# Mutating a nanobody against a PPOX class oxidoreductase

The target is a PPOX class F420-dependent oxidoreductase from Actinomycetota, possibly a single domain of it. The binder is a 120-residue nanobody.

Target sequence: MTAPDTSALDAAKYVALTTFRRNGDPVTTPIWTVQHMDGWACTTGPESGKVKRLRHTARIEVAPCDFQGRVADDAPRFLGTGRVVTDRAEFSKISKAVSKKYWILSTAMDLWEQVASLFRTRETEGAVAWTVDGPA

Starting nanobody: QVQLQESGGGLVQPGGSLRLSCAASGSFFIFVSVGWYRQTPGNQRELVATIFSSGRTIYADSLKGRFTISRENAENTVYLQMNSLKPEDTAIYYCKYHVMYSPGEYGDYWGQGTQVTVSS

Predicted starting complex, target first:
């Protein structure tokens, strides 16, 4: 049995991560994605919606997206299994990888977005990790 | 994870100068801005100055050009140069990193604070 071709996920600048409410409703958010162990990971707020949903439902879906989370009609889509990262050393590895991959993005943000971000809800740090089970 | 260490505070006479430093260590997310805030007893923290990752700066109007925020390119260190200090500048000064975890998700890291006292 051949492993799924996930090269599009490794090449992606952004990934749309779908997590699920208890009633099965999908919630899709754009994330910064990095390779991590035998899968991928991202940083997020520790009480973000994706963290809360992953605590009760490990099912995830992912697809490459633009920075606004828009997935092209012909983009490859994948089913997977996610988890909340609770180990501090593992979190540290993930956050370093995110910083290395995306460090230049914050300097490229336009002035309005930088100022507007000062008024958004503050969160403390967290991370999630996932693996792909196959194509969607 | 991320730890912020402020330094450079202390006792100074009116008209004097101090340079505060905020050194960051540990794993870092993509930062959006680094700011200095100050707090007097019984009051909320107030913004003193912010430097964005782009290099742009914002200052509180009340400082009248006496303070300058800057960032050391090589490392995660941000400075606040405070000149022409007045007794009303007496406060605990905190640095804060405003970071982005992922698109549209933000968070704050605060230092422990450094005391600045201006008295004759």

The target site spans strand residues P30, I31, T43 and T44, helical residues between S95 and L118, and loops that include W32 and R120 to E125. Numbering is sequential along each chain, with no antibody scheme applied.

All structures and binding outcomes here are computational estimates, and none has been measured. Mutations are always in the binder, and each mutant is compared with the parent sequence, the best design up to that point.

## 1. V32→S/G107→Y

V32 lies in CDR1 and G107 in CDR3. The starting nanobody has no reliable docked position, so their contacts are unknown. V32→S/G107→Y is predicted to make it bind worse. The mutant cannot be placed reliably either, leaving the drop unexplained, and the parent stays.

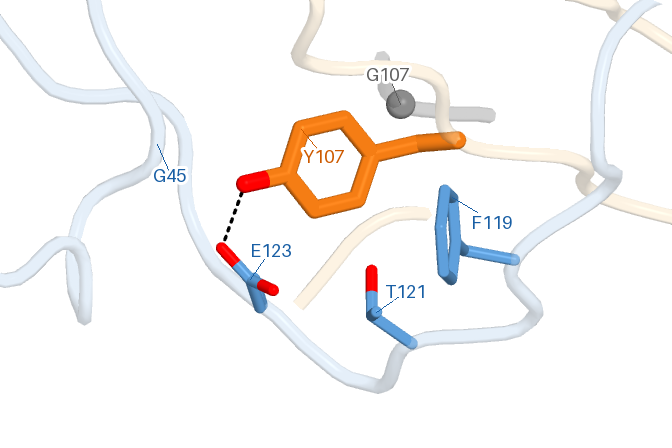
G107→Y near target G45, F119, T121 and E123, with the old side chain gray, the new one orange and target residues blue. The close-ups each come from a single predicted structure, whose polar contacts are dashed; the description keeps to bonds found in a majority of the models.

## 2. S102→R/P103→T/Y109→F

All three positions are in CDR3, with no established contacts. The predicted change in binding is a decrease. The binding mode remains uncertain, so no structural cause can be assigned, and the mutations are dropped.

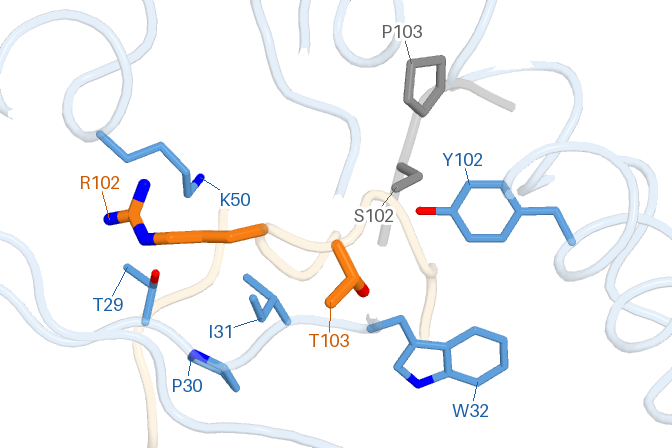
S102→R/P103→T near target P30, I31, W32 and K50, with the old binder laid onto the new pose.

## 3. F29→G/D108→G

F29 in CDR1 and D108 in CDR3, neither with known partners, lose their side chains. In silico, affinity improves over the parent sequence.

A credible complex now forms. The binder's G29 backbone hydrogen-bonds to target S99 on a helix, and its G108 pairs backbone to backbone with target R122 in a loop. Glycine may let both CDRs approach closely, though the two contributions cannot be separated. This mutant becomes the parent.

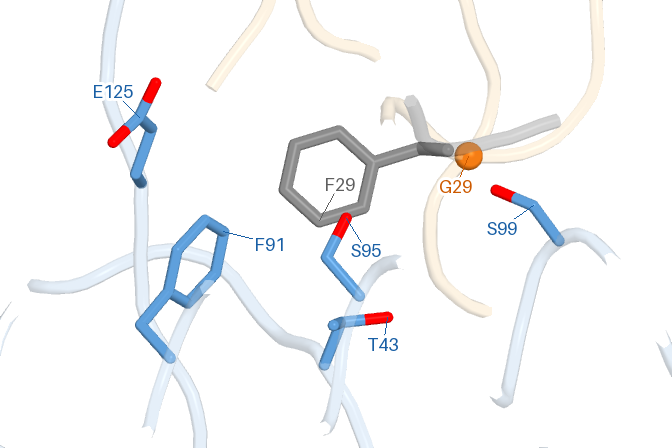
F29→G near target F91, S95, S99 and E125.

## 4. S53→R/P103→F

In CDR2, S53 rests against target S106 and hydrogen-bonds to its backbone. In CDR3, P103 lies against target I31 and W32. Predicted affinity turns out much lower, and the binder no longer docks convincingly. Arginine may be too long for serine's close contact, but either mutation could be responsible. Neither is kept.

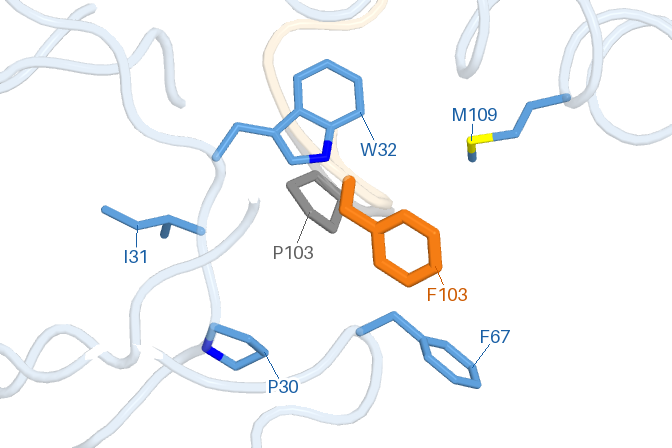
P103→F near target P30, I31, W32 and F67.

## 5. S33→A/Y106→F

S33 in CDR1 only grazes target S117 and L118. Y106 in CDR3 lies against target S117, R120 and T121 and shares a backbone hydrogen bond with R122. The prediction flags a large affinity loss, with no dependable pose. Each mutation removes a hydroxyl, but the parent's contacts do not show why that should matter. The parent stays.

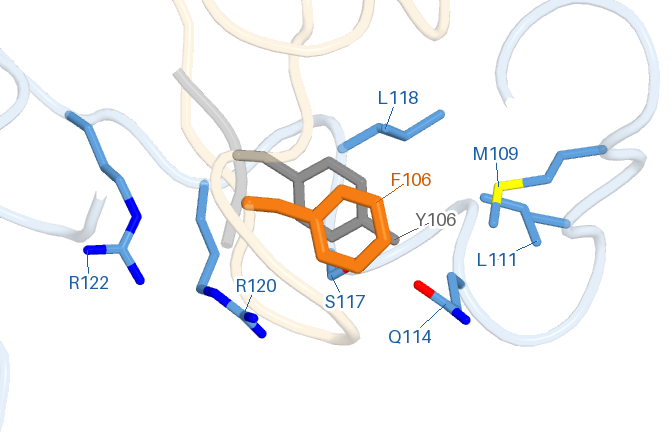
Y106→F near target M109, S117, R120 and R122.

## 6. P103→F

Here the CDR3 proline against target I31 and W32 is replaced alone. P103→F is predicted to make the nanobody bind far worse, and its placement becomes uncertain. In this parent, the loop may be unable to accommodate a larger ring or the loss of proline's rigidity. The mutation is set aside.

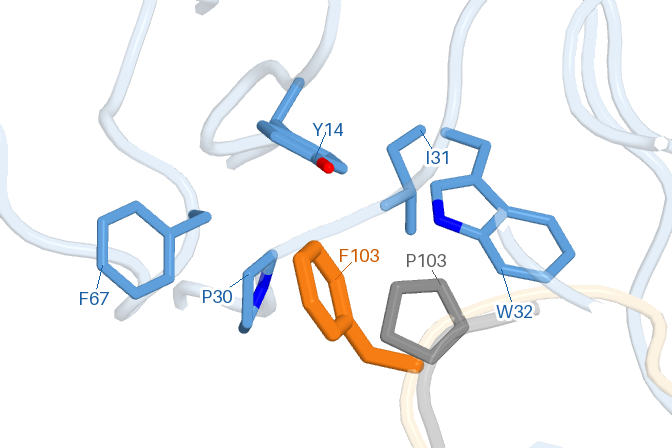
P103→F near target Y14, P30, I31, W32 and F67.

## 7. H98→T/P103→F

H98 in CDR3 contacts target L118 and T121, while P103 contacts target I31 and W32. The computed change in binding is an increase.

T98 keeps only the T121 contact, and F103 spreads across a largely hydrophobic target patch of Y14, P30, I31, W32 and F67. Binder F31 and S53 gain hydrogen bonds to target S106, and binder R56 to target Q114, while binder I30 and V32 lose some packing.

Only H98→T separates this from mutant 6, so it is what makes F103 acceptable here, perhaps because a smaller residue lets CDR3 settle differently. Its effect alone is untested. Both mutations enter the parent.

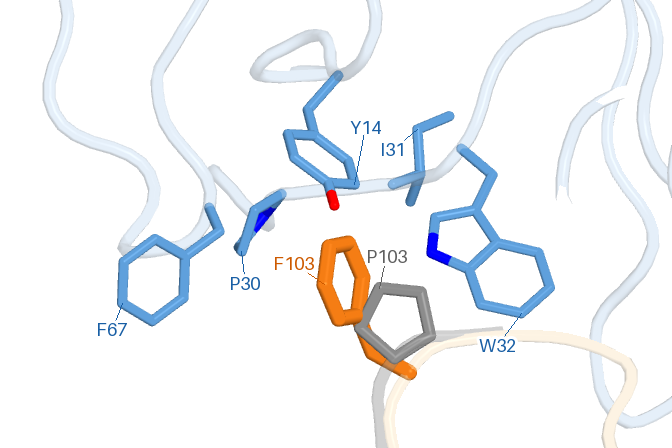
P103→F with target Y14, P30, I31, W32 and F67 around it.

## 8. Y101→F

Y101 in CDR3 lies along target strand residues T43 and T44, with its backbone hydrogen-bonded to T43. In silico, affinity declines sharply relative to the parent, and no trustworthy pose remains. The contacts do not explain this, since phenylalanine retains both ring and backbone. This parent keeps its tyrosine.

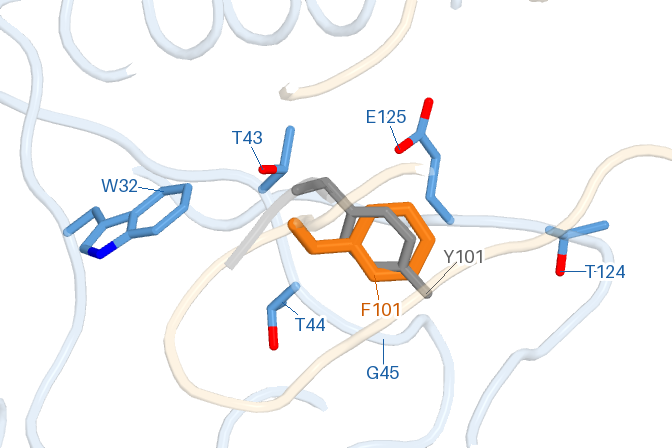
Y101→F near target W32, T43, T44, G45 and E125.

## 9. E105→H/Y106→H

In CDR3, E105 hydrogen-bonds to target T44 and the G45 backbone. Y106 contacts target M109, S117, R120 and T121 and pairs with the R122 backbone. Modelled affinity turns out far lower, without a clear binding mode. Histidine may replace neither glutamate's charged hydrogen-bond acceptors nor tyrosine's broad surface, though their shares are unknown. Both mutations are discarded.

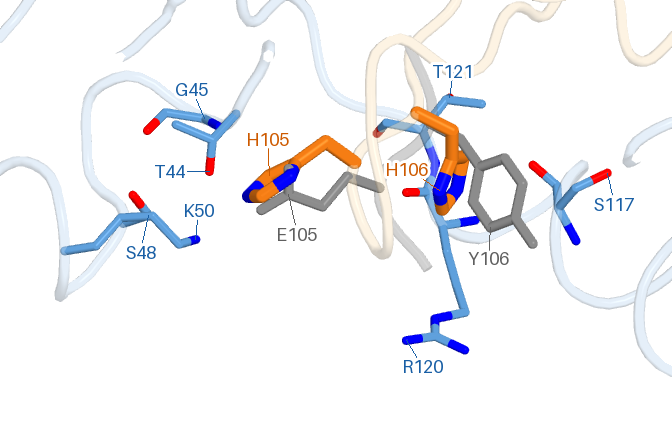
E105→H/Y106→H laid onto the parent's pose, near target T44, G45, K50, S117 and R120.

## 10. T50→W/S53→N/Y106→D

In CDR2, T50 brushes target L118 and S53 hydrogen-bonds to target S106. CDR3's Y106 contacts target M109, S117 and R120 to R122. A large affinity loss is predicted, and docking becomes unreliable. Tryptophan could crowd the helix, asparagine could disturb the serine's bonds, and aspartate gives up an aromatic surface. No cause is isolated, and the parent stays.

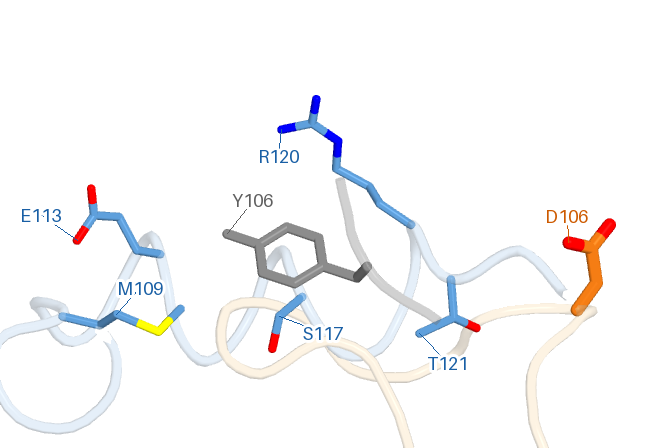
Y106→D laid onto the parent's pose, near target M109, E113, S117, R120 and T121.

## 11. S102→N

S102 in CDR3 makes only glancing contact with target W32, C42 and T43. S102→N is predicted to make the nanobody bind better.

N102 nestles against target I31 and W32 and hydrogen-bonds to the backbones of W32 and T43. Its compact amide probably reaches backbone groups that serine cannot. Binder I30 gains contact with target S106, and binder M100 with target M109, although the hydrogen bonds gained in mutant 7 disappear. N102 is carried forward.

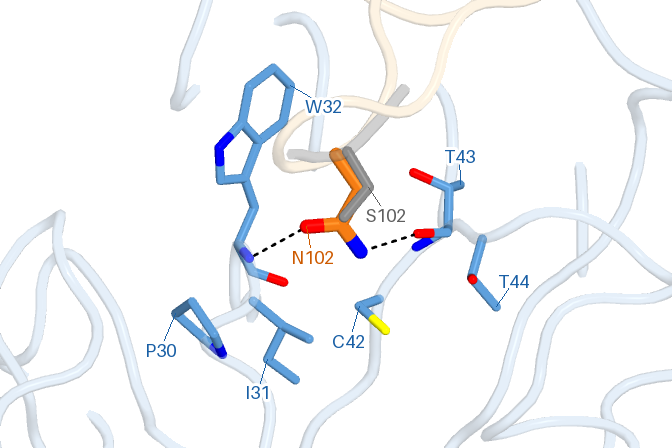
S102→N near target I31, W32, C42 and T43.

## 12. S27→D/G29→N/G107→L

In CDR1, S27 skims target S95 and K96, and the G29 backbone hydrogen-bonds to target S99. In CDR3, G107 lightly touches target T121, R122 and T124. The predicted change in binding is a large decrease.

D27 forms a salt bridge with target K96, L107 contacts target E123, T124 and E125, and further contacts appear elsewhere. However, N29 loses the hydrogen bond to S99. That loss, or leucine beside acidic residues, may outweigh the additions. None of these mutations is kept.

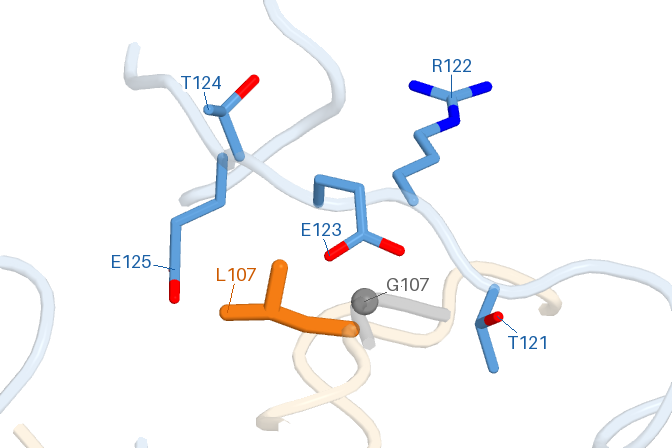
G107→L beside target T121, R122, E123, T124 and E125.

## 13. I30→F/S54→T/N102→Y

I30 in CDR1 sits among target W32, Y102, W103, L105 and S106. S54 in CDR2 hydrogen-bonds to target Q114. N102 in CDR3 contacts target I31 and W32 and bonds to the W32 and T43 backbones. In silico, affinity falls far below the parent's, and the pose is no longer credible. Every replacement is larger, so crowding is plausible, and tyrosine also removes the amide at binder position 102. The parent stays.

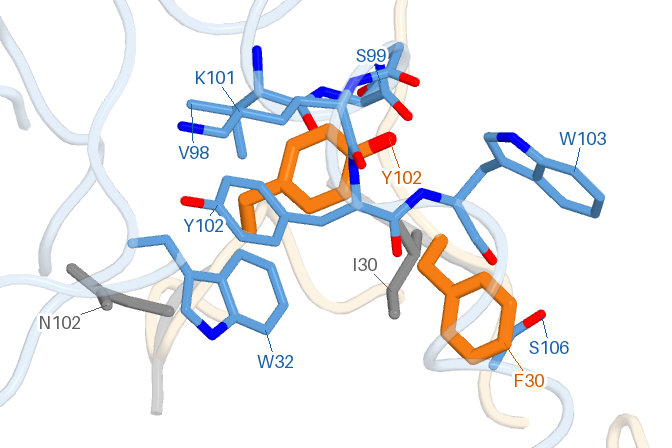
I30→F/N102→Y laid onto the parent's pose, near target W32, S99, Y102, W103 and S106.

## 14. I30→V/S54→N/Y101→F

I30 contacts the target's aromatic W32, Y102 and W103, plus L105 and S106. S54 bonds to target Q114, and Y101 lies along target T43 and T44. Predicted affinity turns out higher.

V30 retains just the aromatic contacts. N54 keeps the Q114 bond and adds contact with target T107. F101 preserves the tyrosine's contacts and extends to target G45, R122 and E125. Binder G29 gains a hydrogen bond to target S95, and binder F31 and S53 regain theirs to target S106. Binder M100 leaves target M109, and binder E105 loses a salt bridge with target K50.

Y101→F fared poorly in mutant 8, so its effect evidently depends on the other changes, possibly including N102. No single mutation can take the credit, and all three enter the parent.

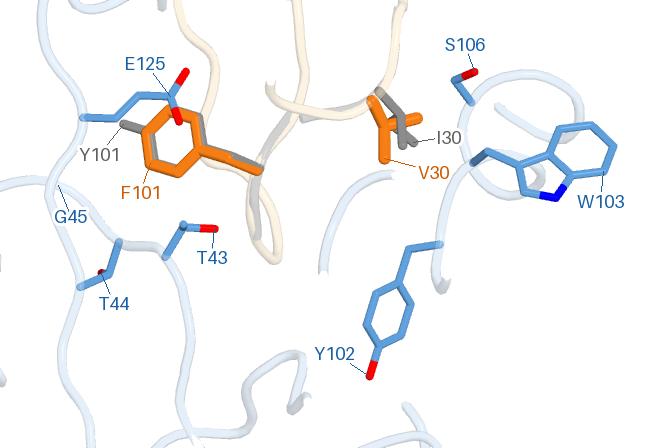
I30→V/Y101→F near target T43, T44, G45, Y102, W103 and E125.

## 15. G29→N/V32→L

In CDR1, the G29 backbone hydrogen-bonds to target S95 and S99, and V32 rests on target M109. The prediction flags a large affinity loss, with no reliable placement. As in mutant 12, a side chain at binder position 29 may obstruct the approach to the helix, although leucine's bulk could also matter. The parent stays.

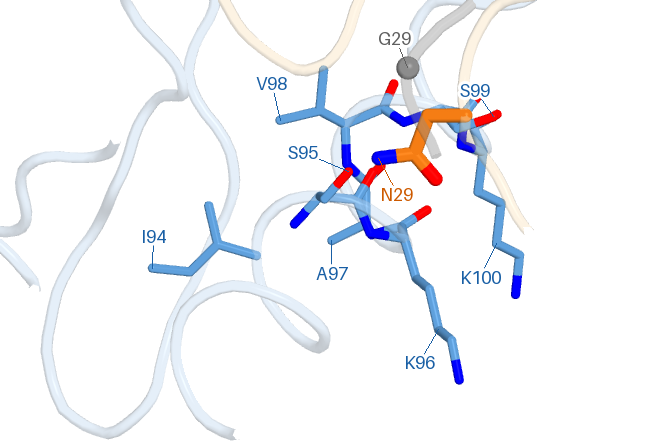
G29→N laid onto the parent's pose, near target S95, K96, V98 and S99.

## What this target wants from a binder

The best design is mutant 14, carrying F29→G/I30→V/S54→N/H98→T/Y101→F/S102→N/P103→F/D108→G. It is predicted to bind far better than the start, with moderate confidence in its interface.

Final nanobody: QVQLQESGGGLVQPGGSLRLSCAASGSFGVFVSVGWYRQTPGNQRELVATIFSNGRTIYADSLKGRFTISRENAENTVYLQMNSLKPEDTAIYYCKYTVMFNFGEYGGYWGQGTQVTVSS

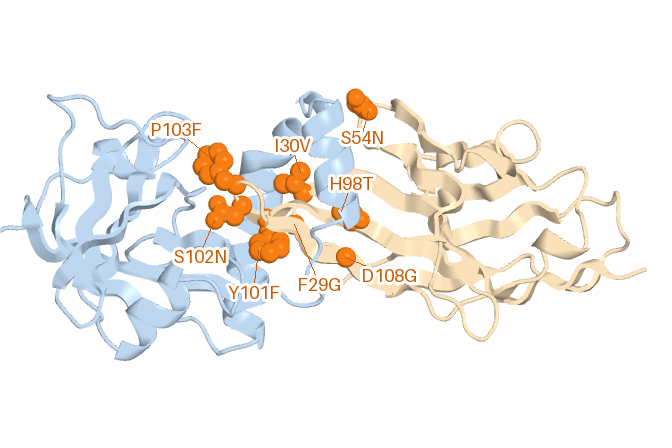
The whole final complex, with the target pale blue, the binder pale orange and side chains that differ from the start as orange spheres.

In CDR3, the predictions favor an aromatic ring at 101 along target T43 and T44, a compact amide at 102 against the target W32 backbone, and phenylalanine at 103 on the hydrophobic patch around target I31, provided T98 accompanies it. They also favor retaining binder E105 against target T44 and G45, and binder Y106 and G108 paired with the target R122 backbone.

In CDR1, they favor glycine at 29 beside target S95 and S99, and a modest aliphatic residue at 30 among the target's aromatics. In CDR2, small polar residues at 53 and 54 suit target S106 and Q114, while binder F52 covers target Q114 and L118.

The predictions disfavor asparagine at binder position 29, bulky residues at 30, 53 or 102, and replacing Y106, although that evidence comes entirely from combined mutations. Extra contacts do not guarantee better predicted binding, and substitutions disfavored alone, such as P103→F and Y101→F, can be favored in another background.